User: Which surface of the target does this antibody Fv cover? The target is a tail fiber assembly protein from Enterobacterales, possibly just one domain of it.

Target sequence: MELLAPTAEELTASAEANKSRLRLEADSEIDWRQDAVDLGIATEDEKAQLDEWKKYRVLVNRVDTSNPDWPDKPASQ

Starting design: VH: QVHLQQSGAELLRPGTSVKMSCKASGYTFTSLYMGWTKQRPGHGLEWIGDIYPKRGGTNYNEKFKGKATLTADKSSSTAYMQFSSLTSEDSAIYYCARESEDDDIVGAFDYWGQGTSVTVSS VL: DIILTQDELSNPVTSGESVSISCRSSKSLASSFGIYSINWFLQRPGQSPQLLIYLALFRASGVSDRFSGSGSGTDFTLEISRVKAEDVGVYYCQQHSPSSITFGGGTKLEIK

Co-folded model of the target and the binder:
């Protein structure tokens, strides 16, 4: 029995799930760095990475799930 | 409705200090950064610094370190900026502005106060 | 420090025409995604600044689609189509980096 190719609806649903996953990851990376900044104890690297993750989150939010073009994650250390 | 109400005009002598205020309403004061800018005629806008009222974290433009002191009173929803050792170069309009609540609006201040005019007579 | 330079407009603009306002940075602004922390503000006569564009490209809430932003690296542009009387004022670009915030010197828009 051959596996059928995914429908357009299945591909969109998969992209929506991926978008939600990437958004949650971005929120997690932002939250703890934002806490450090708000407390006045963030390192310069933490401030720079916070800026990168916020920009990444904006791009993820704007991905068209019917024709996705996923942004690259910020470089990890 | 978001509103930032700044204190009234000041006329001061050189060598003194001034403390101006920015009272916030219509949003949760402690949850957003409050920034301050200087505008002299013919010199455009200059960022002074900002403060996160909930935790007191501050960032200053290096030019204004030791000159400006930013504080916030959470109970009155009021941000303050104090300038020391005033000179004629400090004569300007000073604005407070709050950070946007929108997660997608990164690094931008969307609501501004009406400005406080400071004149230092020499 | 990062210095932002804005040119003067040569002439007052005719109502209904388009205008481009430039902002040049003294250093290439950092970006790992092709988006930049450049904001654009309009200060109308006697008023406080109003945010128009953030991250070089995106309109703030309630801002007319006649305004658009573009640019990268050191060169950024604000485009205003079908200029109206309400667009008169001074336009400032602002960079927001982890280390500093600076404003351009402003570009005055006048309508003849």
């Amino acid at each position: 029995m051959e596996l059928l190719a995914p429908t357009a609806e299945e591909l969109t649903a998969s992209a929506e799930a991926n978008k939600s996953r990437l958004r949650l990851e971005a929120d997690s990376e932002i939250d703890w760095r934002q806490d450090a900044v708000d407390l006045g104890i963030a390192t310069e690297d933490e401030k720079a990475q916070l800026d990168e993750w916020k920009k990444y989150r904006v791009l993820v939010n704007r991905v068209d799930t019917s024709n996705p073009d996923w942004p690259d994650k910020p470089a990890s250390q | 409705q978001v509103h930032l109400q700044q204190s009234g005009a000041e006329l001061l002598r050189p060598g003194t200090s001034v403390k101006m205020s920015c009272k916030a309403s219509g949003y949760t004061f402690t949850s957003l950064y409050m920034g301050w800018t200087k505008q002299r005629p013919g010199h455009g806008l200059e960022w002074i610094g900002d403060i996160y009222p909930k935790r007191g974290g501050t960032n200053y433009n290096e030019k204004f370190k030791g000159k400006a002191t930013l504080t916030a009173d959470k109970s009155s929803s009021t941000a303050y900026m104090q300038f020391s050792s005033l000179t004629s170069e400090d004569s300007a309009i000073y604005y407070c502005a709050r950070e946007s609540e929108d997660d997608d609006i990164v690094g931008a201040f969307d609501y501004w106060g009406q400005g406080t005019s400071v004149t230092v007579s020499s | 420090d990062i210095i932002l330079t804005q040119d003067e407009l040569s002439n007052p603009v005719t109502s209904g025409e388009s205008v481009s306002i430039s902002c040049r940075s003294s250093k290439s602004l950092a970006s790992s995604f092709g988006i930049y922390s450049i904001n654009w503000f309009l200060q109308r006569p006697g008023q406080s600044p109003q945010l128009l564009i953030y991250l070089a490209l995106f309109r703030a809430s309630g801002v007319s689609d006649r305004f658009s932003g573009s640019g990268s690296g050191t060169d950024f542009t604000l485009e205003i189509s079908r200029v109206k009387a309400e667009d008169v004022g001074v336009y400032y670009c602002q960079q927001h980096s982890p280390s500093s915030i600076t404003f351009g010197g402003g570009t005055k828009l006048e309508i003849k």

Reply: It covers a mostly helical, highly charged face. One helical stretch runs from Lys47 to Arg62, with hydrophobic Val58 and Leu59 among its charges, and Arg23, Asp38 and the loop around Pro74 lie nearby. VL sits along that stretch, while VH reaches Arg23, Asp38, Lys54, Arg57 and Asn61.

All structures here, and all verdicts on whether binding rises, falls or holds, are computed rather than measured. Numbering is sequential along each chain, with binder residues marked VH or VL and unmarked ones belonging to the target. The starting design is the current lead until something beats it.

User: How does predicted binding shift, if at all, with VH Arg55Thr/VL Phe33Lys/VL Leu55Trp? The arginine touches Asp38 and Leu39, the phenylalanine lies against Glu52, Tyr56, Leu59, Lys73 and Pro74, and the leucine meets Lys55 and Val58.

Reply: The prediction shifts downward. The mutant has no reliable modelled pose, so its contacts are unknown. A lysine among Tyr56, Leu59 and Pro74 may be unwelcome, but any of the three substitutions could be responsible.

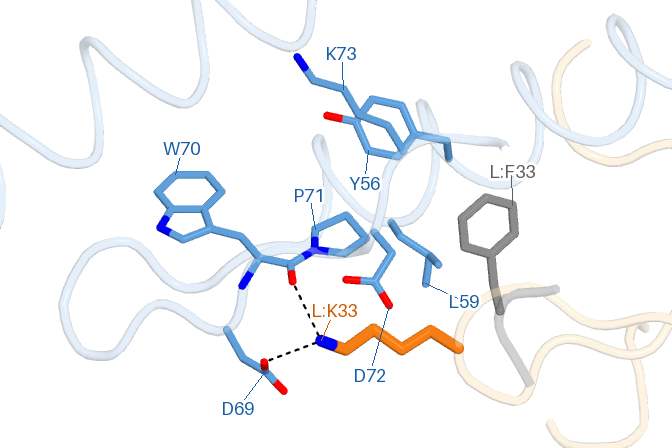
VL Phe33Lys near Tyr56, Leu59 and Lys73, with the old side chain gray, the new one orange and target residues blue. Only one of the repeated predictions is pictured each time, with dashes for its possible hydrogen bonds; a bond that most other predictions lack is treated as absent in the text.

User: Suppose we introduce VL Ser32Ala, where the serine hydrogen-bonds to Glu52. What happens to binding?

Reply: Predicted binding stays about the same, and the current lead stands. Alanine rests against Glu52 and Lys55, while VL Phe33 loses touch with Lys73. The hydrogen bond seems dispensable, perhaps because the new packing compensates.

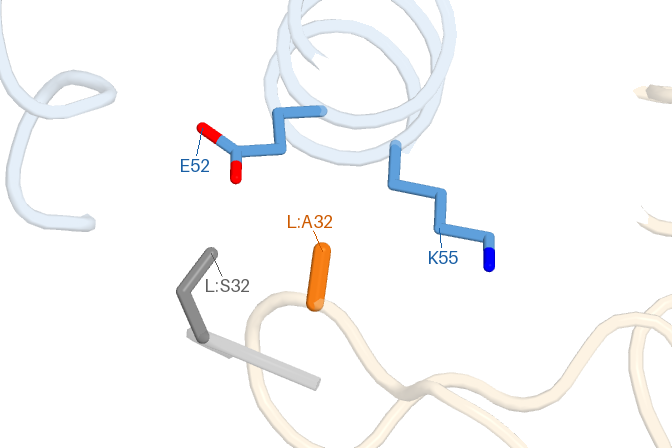
VL Ser32Ala with Glu52 and Lys55.

User: Does VH Asp104Leu/VH Val106Asp/VL Ile35Trp push computed affinity up or down? The aspartate hydrogen-bonds to Asn61, the valine touches Lys54, and the isoleucine sits against Lys55 and Leu59.

Reply: Far down, by prediction, with no trustworthy placement. Leucine cannot make the aspartate's hydrogen bond, the new aspartate replaces a nonpolar contact with a charge, and tryptophan adds much bulk. Their effects cannot be separated.

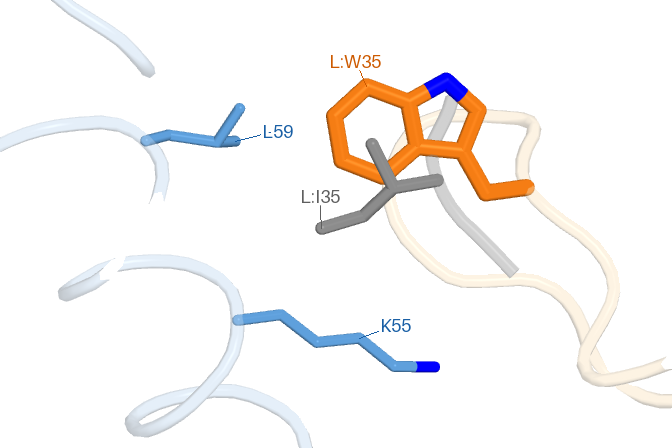
VL Ile35Trp with Lys55 and Leu59.

User: Claim: VH Asp104Ser/VL Ala30Glu/VL Phe58Tyr is predicted to bind better than the current lead. Besides the aspartate's bond to Asn61, the alanine grazes Lys55 and the phenylalanine lies against Arg62. Agree or disagree?

Reply: Disagree; it is predicted to bind worse. The pose is uncertain. Serine might be too short to reach Asn61, though the two VL substitutions could equally be at fault.

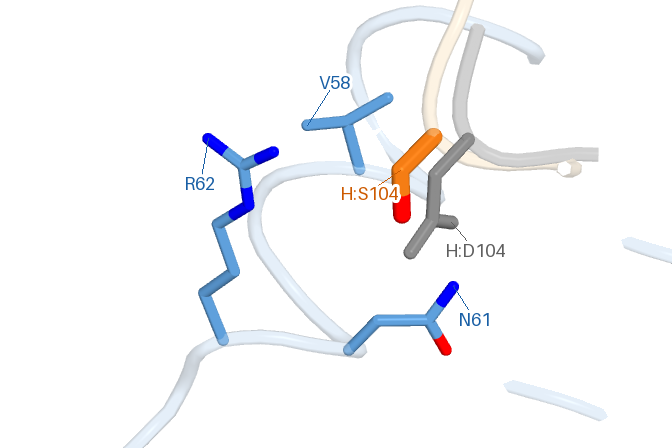
VH Asp104Ser with Val58, Asn61 and Arg62.

User: VL Ser37 hydrogen-bonds to Lys55. Which way is VL Ser37Glu expected to shift binding?

Reply: Downward, in the prediction, and no dependable pose emerges. Glutamate beside a lysine sounds attractive, but it may be too long for a space that suits serine, and Asp51 is also nearby.

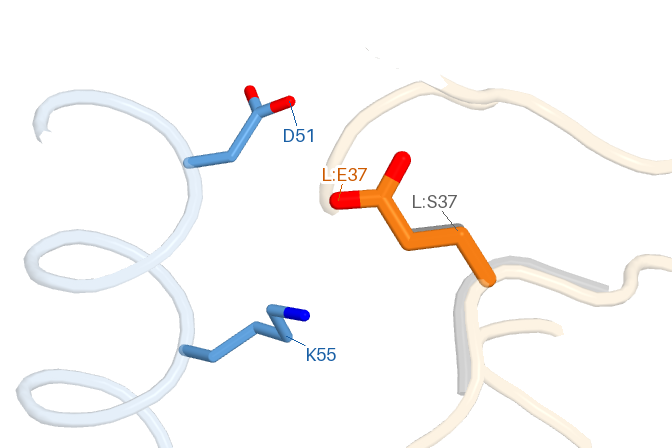
VL Ser37Glu with Asp51 and Lys55.

User: What happens with VL Leu55Ile, given the leucine's contacts with Lys55 and Val58?

Reply: Computed binding decreases. Without a credible pose, the reason is conjecture: isoleucine is just as hydrophobic but branches closer to the backbone, so shape probably matters here.

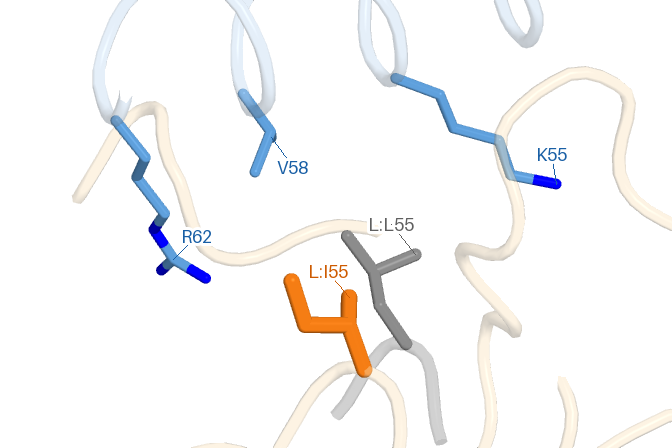
VL Leu55Ile with Lys55, Val58 and Arg62.

User: VH Tyr33 hydrogen-bonds to Asp38. Does VH Tyr33Trp move predicted affinity up or down?

Reply: Down, as modelled, and the mutant cannot be placed with confidence. Tryptophan can donate a hydrogen bond too, but from a different spot on a larger ring, so it probably cannot stand in for the tyrosine hydroxyl.

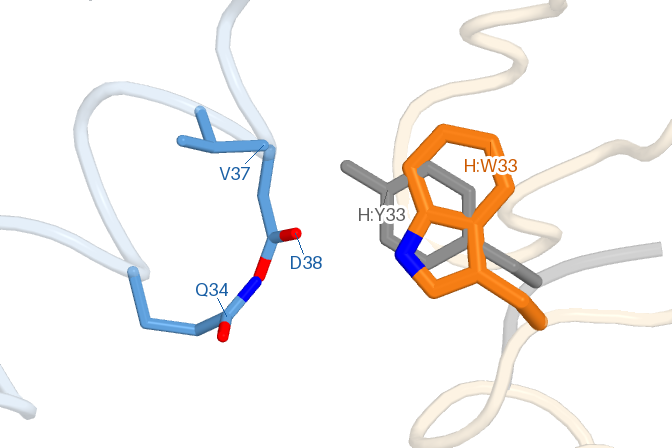
VH Tyr33Trp with Gln34, Val37 and Asp38.

User: Claim: VL Ala30Gln/VL Ile35Glu/VL Pro98Trp beats the current lead in the predictions. The alanine brushes Lys55, the isoleucine touches Lys55 and Leu59, and the proline meets Lys47 and Asp51. Do you agree?

Reply: I disagree; predicted binding is far worse, and the pose is unresolved. A charge against Leu59 or a large ring replacing proline could each be costly, but this mutant isolates neither.

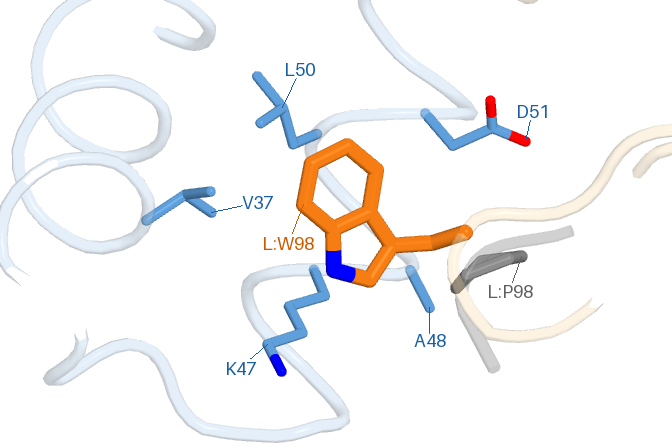
VL Pro98Trp with Lys47, Ala48 and Asp51.

User: Is there any shift with VH Tyr33Thr/VL Tyr54Ile/VL Pro98Gly? The tyrosines hydrogen-bond to Asp38 and Arg62 respectively, the second from the framework, and the proline touches Lys47 and Asp51.

Reply: Binding is expected to shift downward. No convincing complex is modelled. Both tyrosine hydroxyls disappear and glycine likely loosens CDR-L3, so there are several plausible causes.

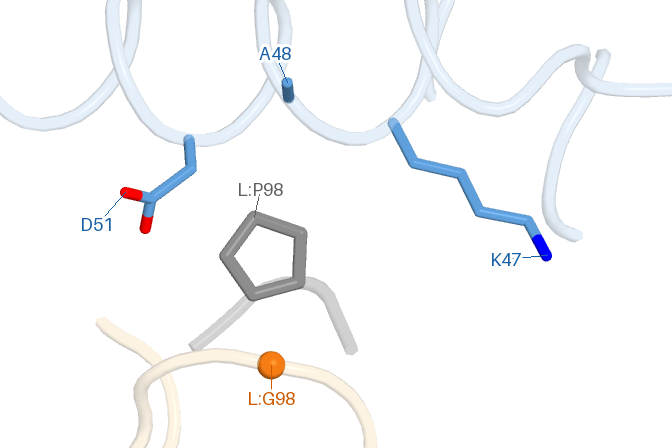
VL Pro98Gly with Lys47, Ala48 and Asp51.

User: Say we introduce VH Asp103Glu. The aspartate, in CDR-H3, forms a salt bridge with Arg23 and leans on Arg57. What happens?

Reply: Predicted binding increases, and this mutant becomes the current lead. Glutamate keeps the Arg23 salt bridge, adds one with Arg57 and hydrogen-bonds to Asn61, while VH Asp104 gains contact with Val58. The extra methylene probably lets the carboxylate reach both arginines, outweighing its closeness to negatively charged Asp27.

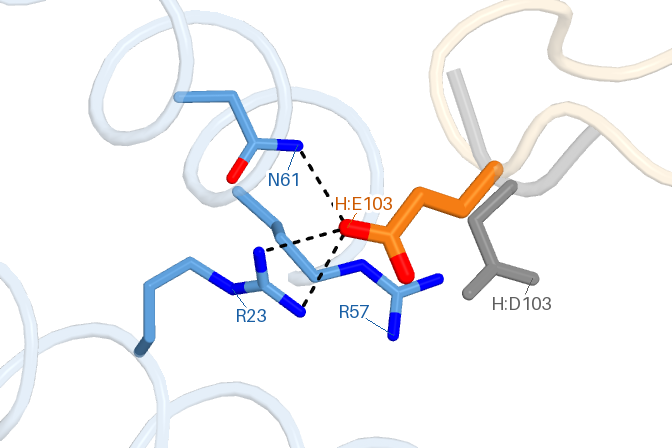
VH Asp103Glu with Arg23, Arg57 and Asn61.

User: On that lead, does VL Ser37Arg, replacing the serine bonded to Lys55, push modelled affinity up or down?

Reply: Sharply down, the prediction says, leaving no reliable pose. Arginine may both crowd and repel Lys55. Since glutamate also does worse, the position seems to want a small, neutral side chain.

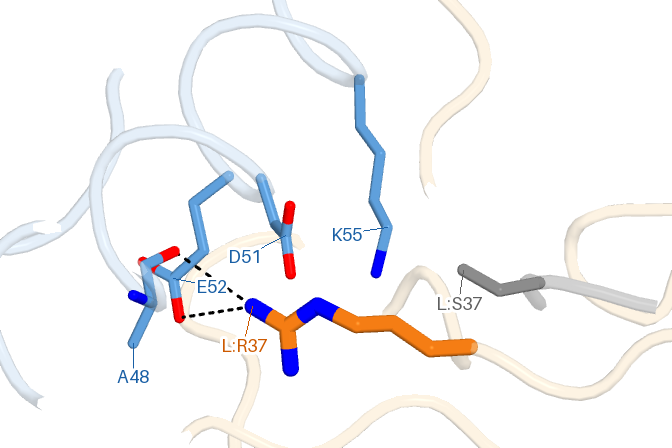
VL Ser37Arg with Asp51, Glu52 and Lys55.

User: Claim: VL Phe33Ile is predicted to be the better binder. In the current lead, the ring contacts Glu52, Lys55, Tyr56, Leu59 and Pro74. Agree or disagree?

Reply: Disagree; it is predicted to be about equal, so the phenylalanine stays. Isoleucine retains only Lys55 and Tyr56. However, VL Ser32 gains a backbone hydrogen bond to Glu52 and bonds to the backbone of Ala75, and VL Pro98 reaches Ala48. These gains may offset the lost ring.

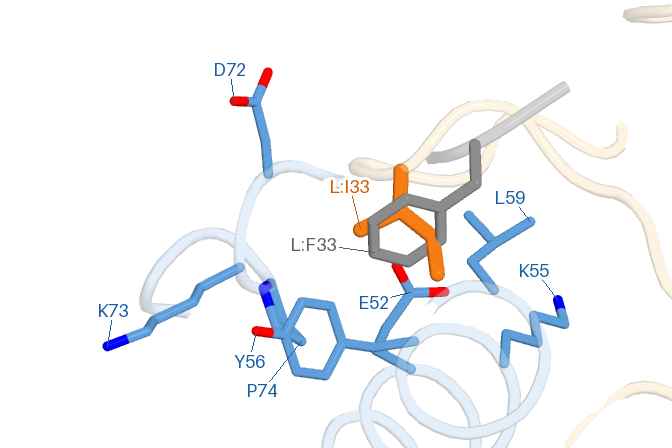
VL Phe33Ile with Glu52, Lys55, Tyr56, Leu59 and Pro74.

User: How does VH Asp104Glu/VL Phe58Val/VL Pro98Gly shift things? The aspartate now touches Val58, hydrogen-bonds to Asn61 and forms a salt bridge with Arg62. The phenylalanine lies against Arg62, and the proline against Lys47.

Reply: Modelled binding shifts far downward, with no believable pose. Two of the substitutions alter the surroundings of Arg62, which may matter, but the glycine could contribute too.

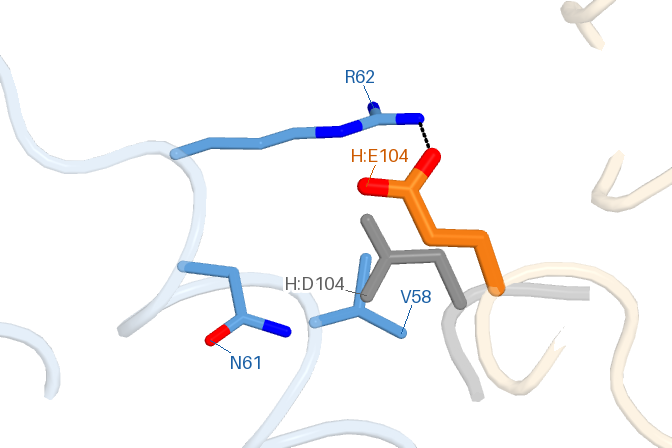
VH Asp104Glu with Val58, Asn61 and Arg62.

User: What happens if we introduce VH Tyr33Trp/VH Tyr52Val/VL Ile35Trp? The first tyrosine hydrogen-bonds to Asp38, the second rests against it, and the isoleucine contacts Lys55 and Leu59.

Reply: Expected binding decreases greatly, and the placement is uncertain. VH Tyr33Trp is already unfavorable alone in the starting design. Shrinking its neighbor and enlarging VL residue 35 may add to that.

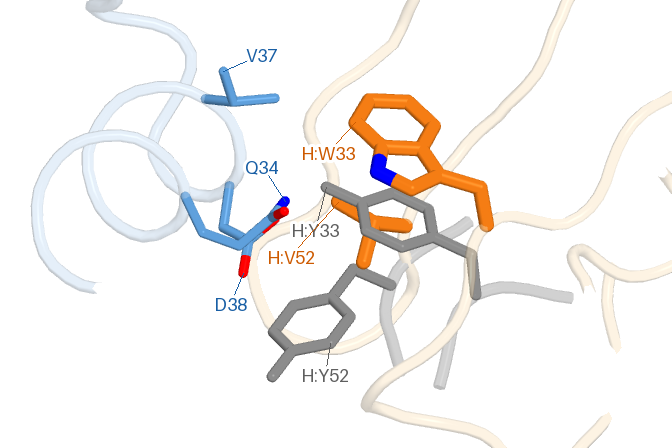
VH Tyr33Trp/VH Tyr52Val with Gln34, Val37 and Asp38.

User: Up or down for VL Ile35Leu, at that same CDR-L1 contact with Lys55 and Leu59?

Reply: Up, by prediction, making this the current lead, with VH Glu103 retained. Leucine touches the same residues, and VH Asp104 even loses its salt bridge with Arg62, so the contacts don't explain the gain. Leucine's branching may simply fit the helix surface better.

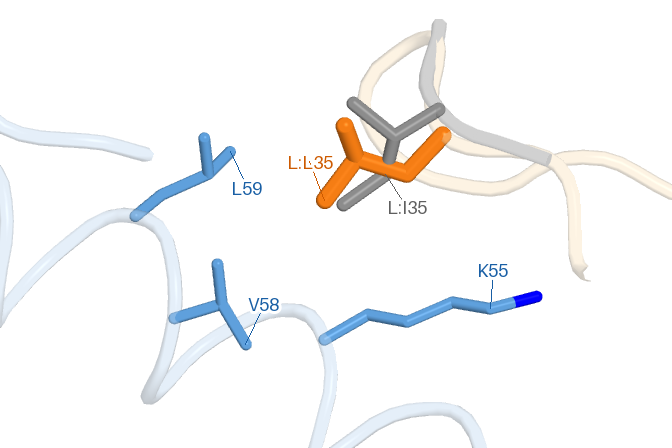
VL Ile35Leu with Lys55, Val58 and Leu59.

User: Claim: VL Leu35Gln, replacing the new leucine against Lys55 and Leu59, is expected to improve on the current lead. Agree?

Reply: Disagree; its computed binding is much worse, and no firm pose appears. Glutamine is similar in size but polar, which suggests that Leu59 and the hydrocarbon stem of Lys55 need a hydrophobic partner.

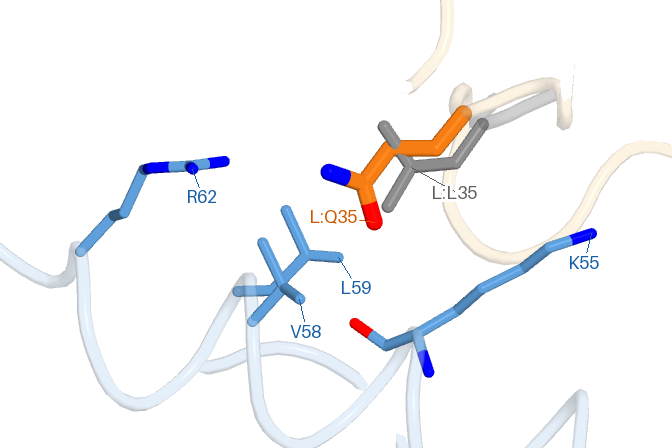
VL Leu35Gln with Lys55, Val58 and Leu59.

User: And how does computed binding shift when that leucine on Lys55 and Leu59 undergoes VL Leu35Pro?

Reply: Steeply downward, in the prediction. Yet proline still touches both residues, VL Ser32 gains a backbone hydrogen bond to Glu52, and VL Pro98 meets Ala48, so the contacts don't account for the drop. Proline may fill the space less well or strain the loop.

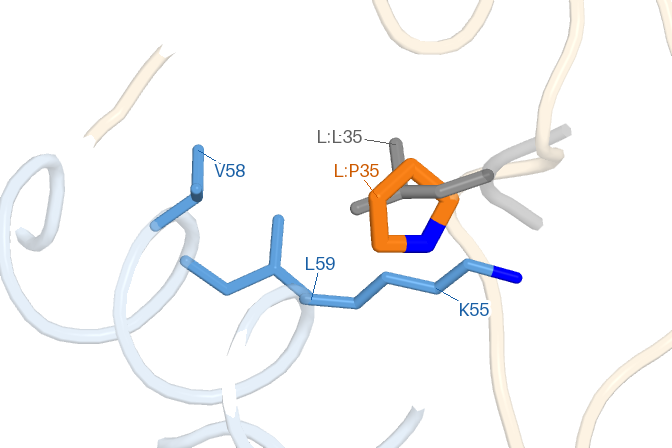
VL Leu35Pro with Lys55, Val58 and Leu59.

User: Suppose we introduce VH Gly57Met/VL Ser31Asp/VL Phe33Ile. The glycine and serine have no steady target contact, while the phenylalanine touches Lys55, Tyr56, Leu59, Lys73 and Pro74. What happens?

Reply: Predicted binding increases, and this becomes the current lead. Methionine reaches Gly40. Aspartate forms a salt bridge with Lys55 and touches Glu52, despite sharing a charge with Glu52 and nearby Asp51. Isoleucine lies against Glu52, Lys55, Tyr56 and Pro74. VL Ser32 also gains a hydrogen bond to the backbone of Ala75, and the backbone of VL Leu35 gains one to Lys55.

VL Phe33Ile alone is about neutral on an earlier lead, which hints that the other two matter, but neither is isolated and the three may cooperate.

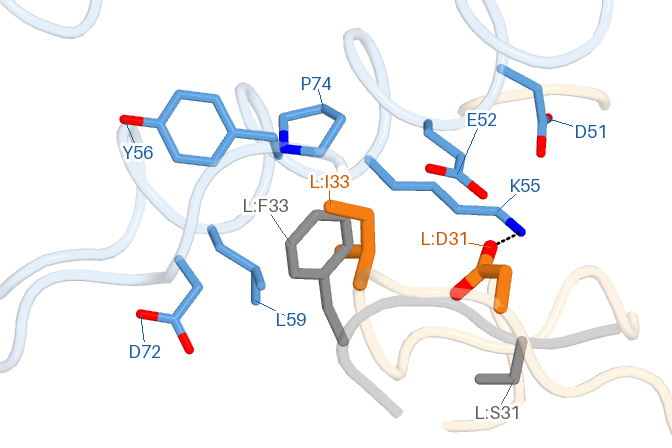
VL Ser31Asp/VL Phe33Ile with Asp51, Glu52, Lys55, Tyr56 and Pro74.

User: Which design comes out best overall?

Reply: That last mutant, carrying VH Gly57Met/VH Asp103Glu/VL Ser31Asp/VL Phe33Ile/VL Ile35Leu. It is predicted to bind far better than the starting design, with a confidently modelled interface.

Final design: VH: QVHLQQSGAELLRPGTSVKMSCKASGYTFTSLYMGWTKQRPGHGLEWIGDIYPKRGMTNYNEKFKGKATLTADKSSSTAYMQFSSLTSEDSAIYYCARESEDEDIVGAFDYWGQGTSVTVSS VL: DIILTQDELSNPVTSGESVSISCRSSKSLADSIGLYSINWFLQRPGQSPQLLIYLALFRASGVSDRFSGSGSGTDFTLEISRVKAEDVGVYYCQQHSPSSITFGGGTKLEIK

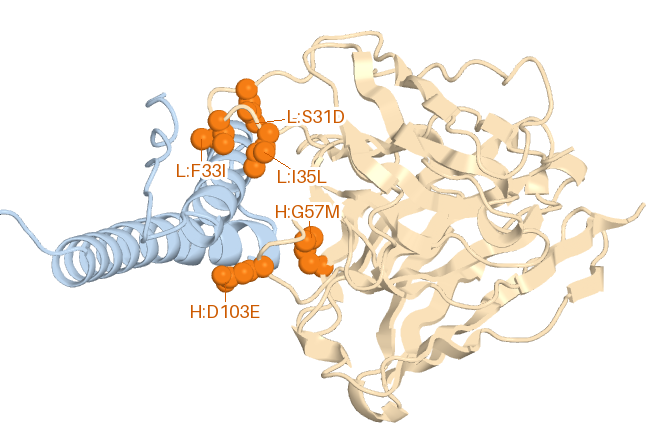
The whole final complex, with the target pale blue, the binder pale orange and side chains that differ from the start as orange spheres.

User: So what does this target want from a binder?

Reply: The predictions favor hydrophobic side chains of the right shape against Lys55, Val58 and Leu59, namely leucines at VL 35 and VL 55. Next to them, VL 33 accepts phenylalanine or isoleucine against Tyr56, and VL 32 tolerates serine or alanine. Lys55 also takes a hydrogen bond from small VL Ser37 and, in the best design, a salt bridge from VL Asp31.

On the VH side, they favor glutamate at 103, long enough to join Arg23 and Arg57, and tyrosine at 33 for Asp38. VH Met57 extends the interface to Gly40, though its own contribution is unknown. VH Tyr52, VH Arg55, VH Asp104, VH Val106, VL Tyr54, VL Phe58 and VL Pro98 are sensible to keep, with the caveat that they change only in combined mutants.

The predictions argue against glutamine or proline at VL 35, long charged side chains at VL 37, isoleucine at VL 55 and tryptophan at VH 33.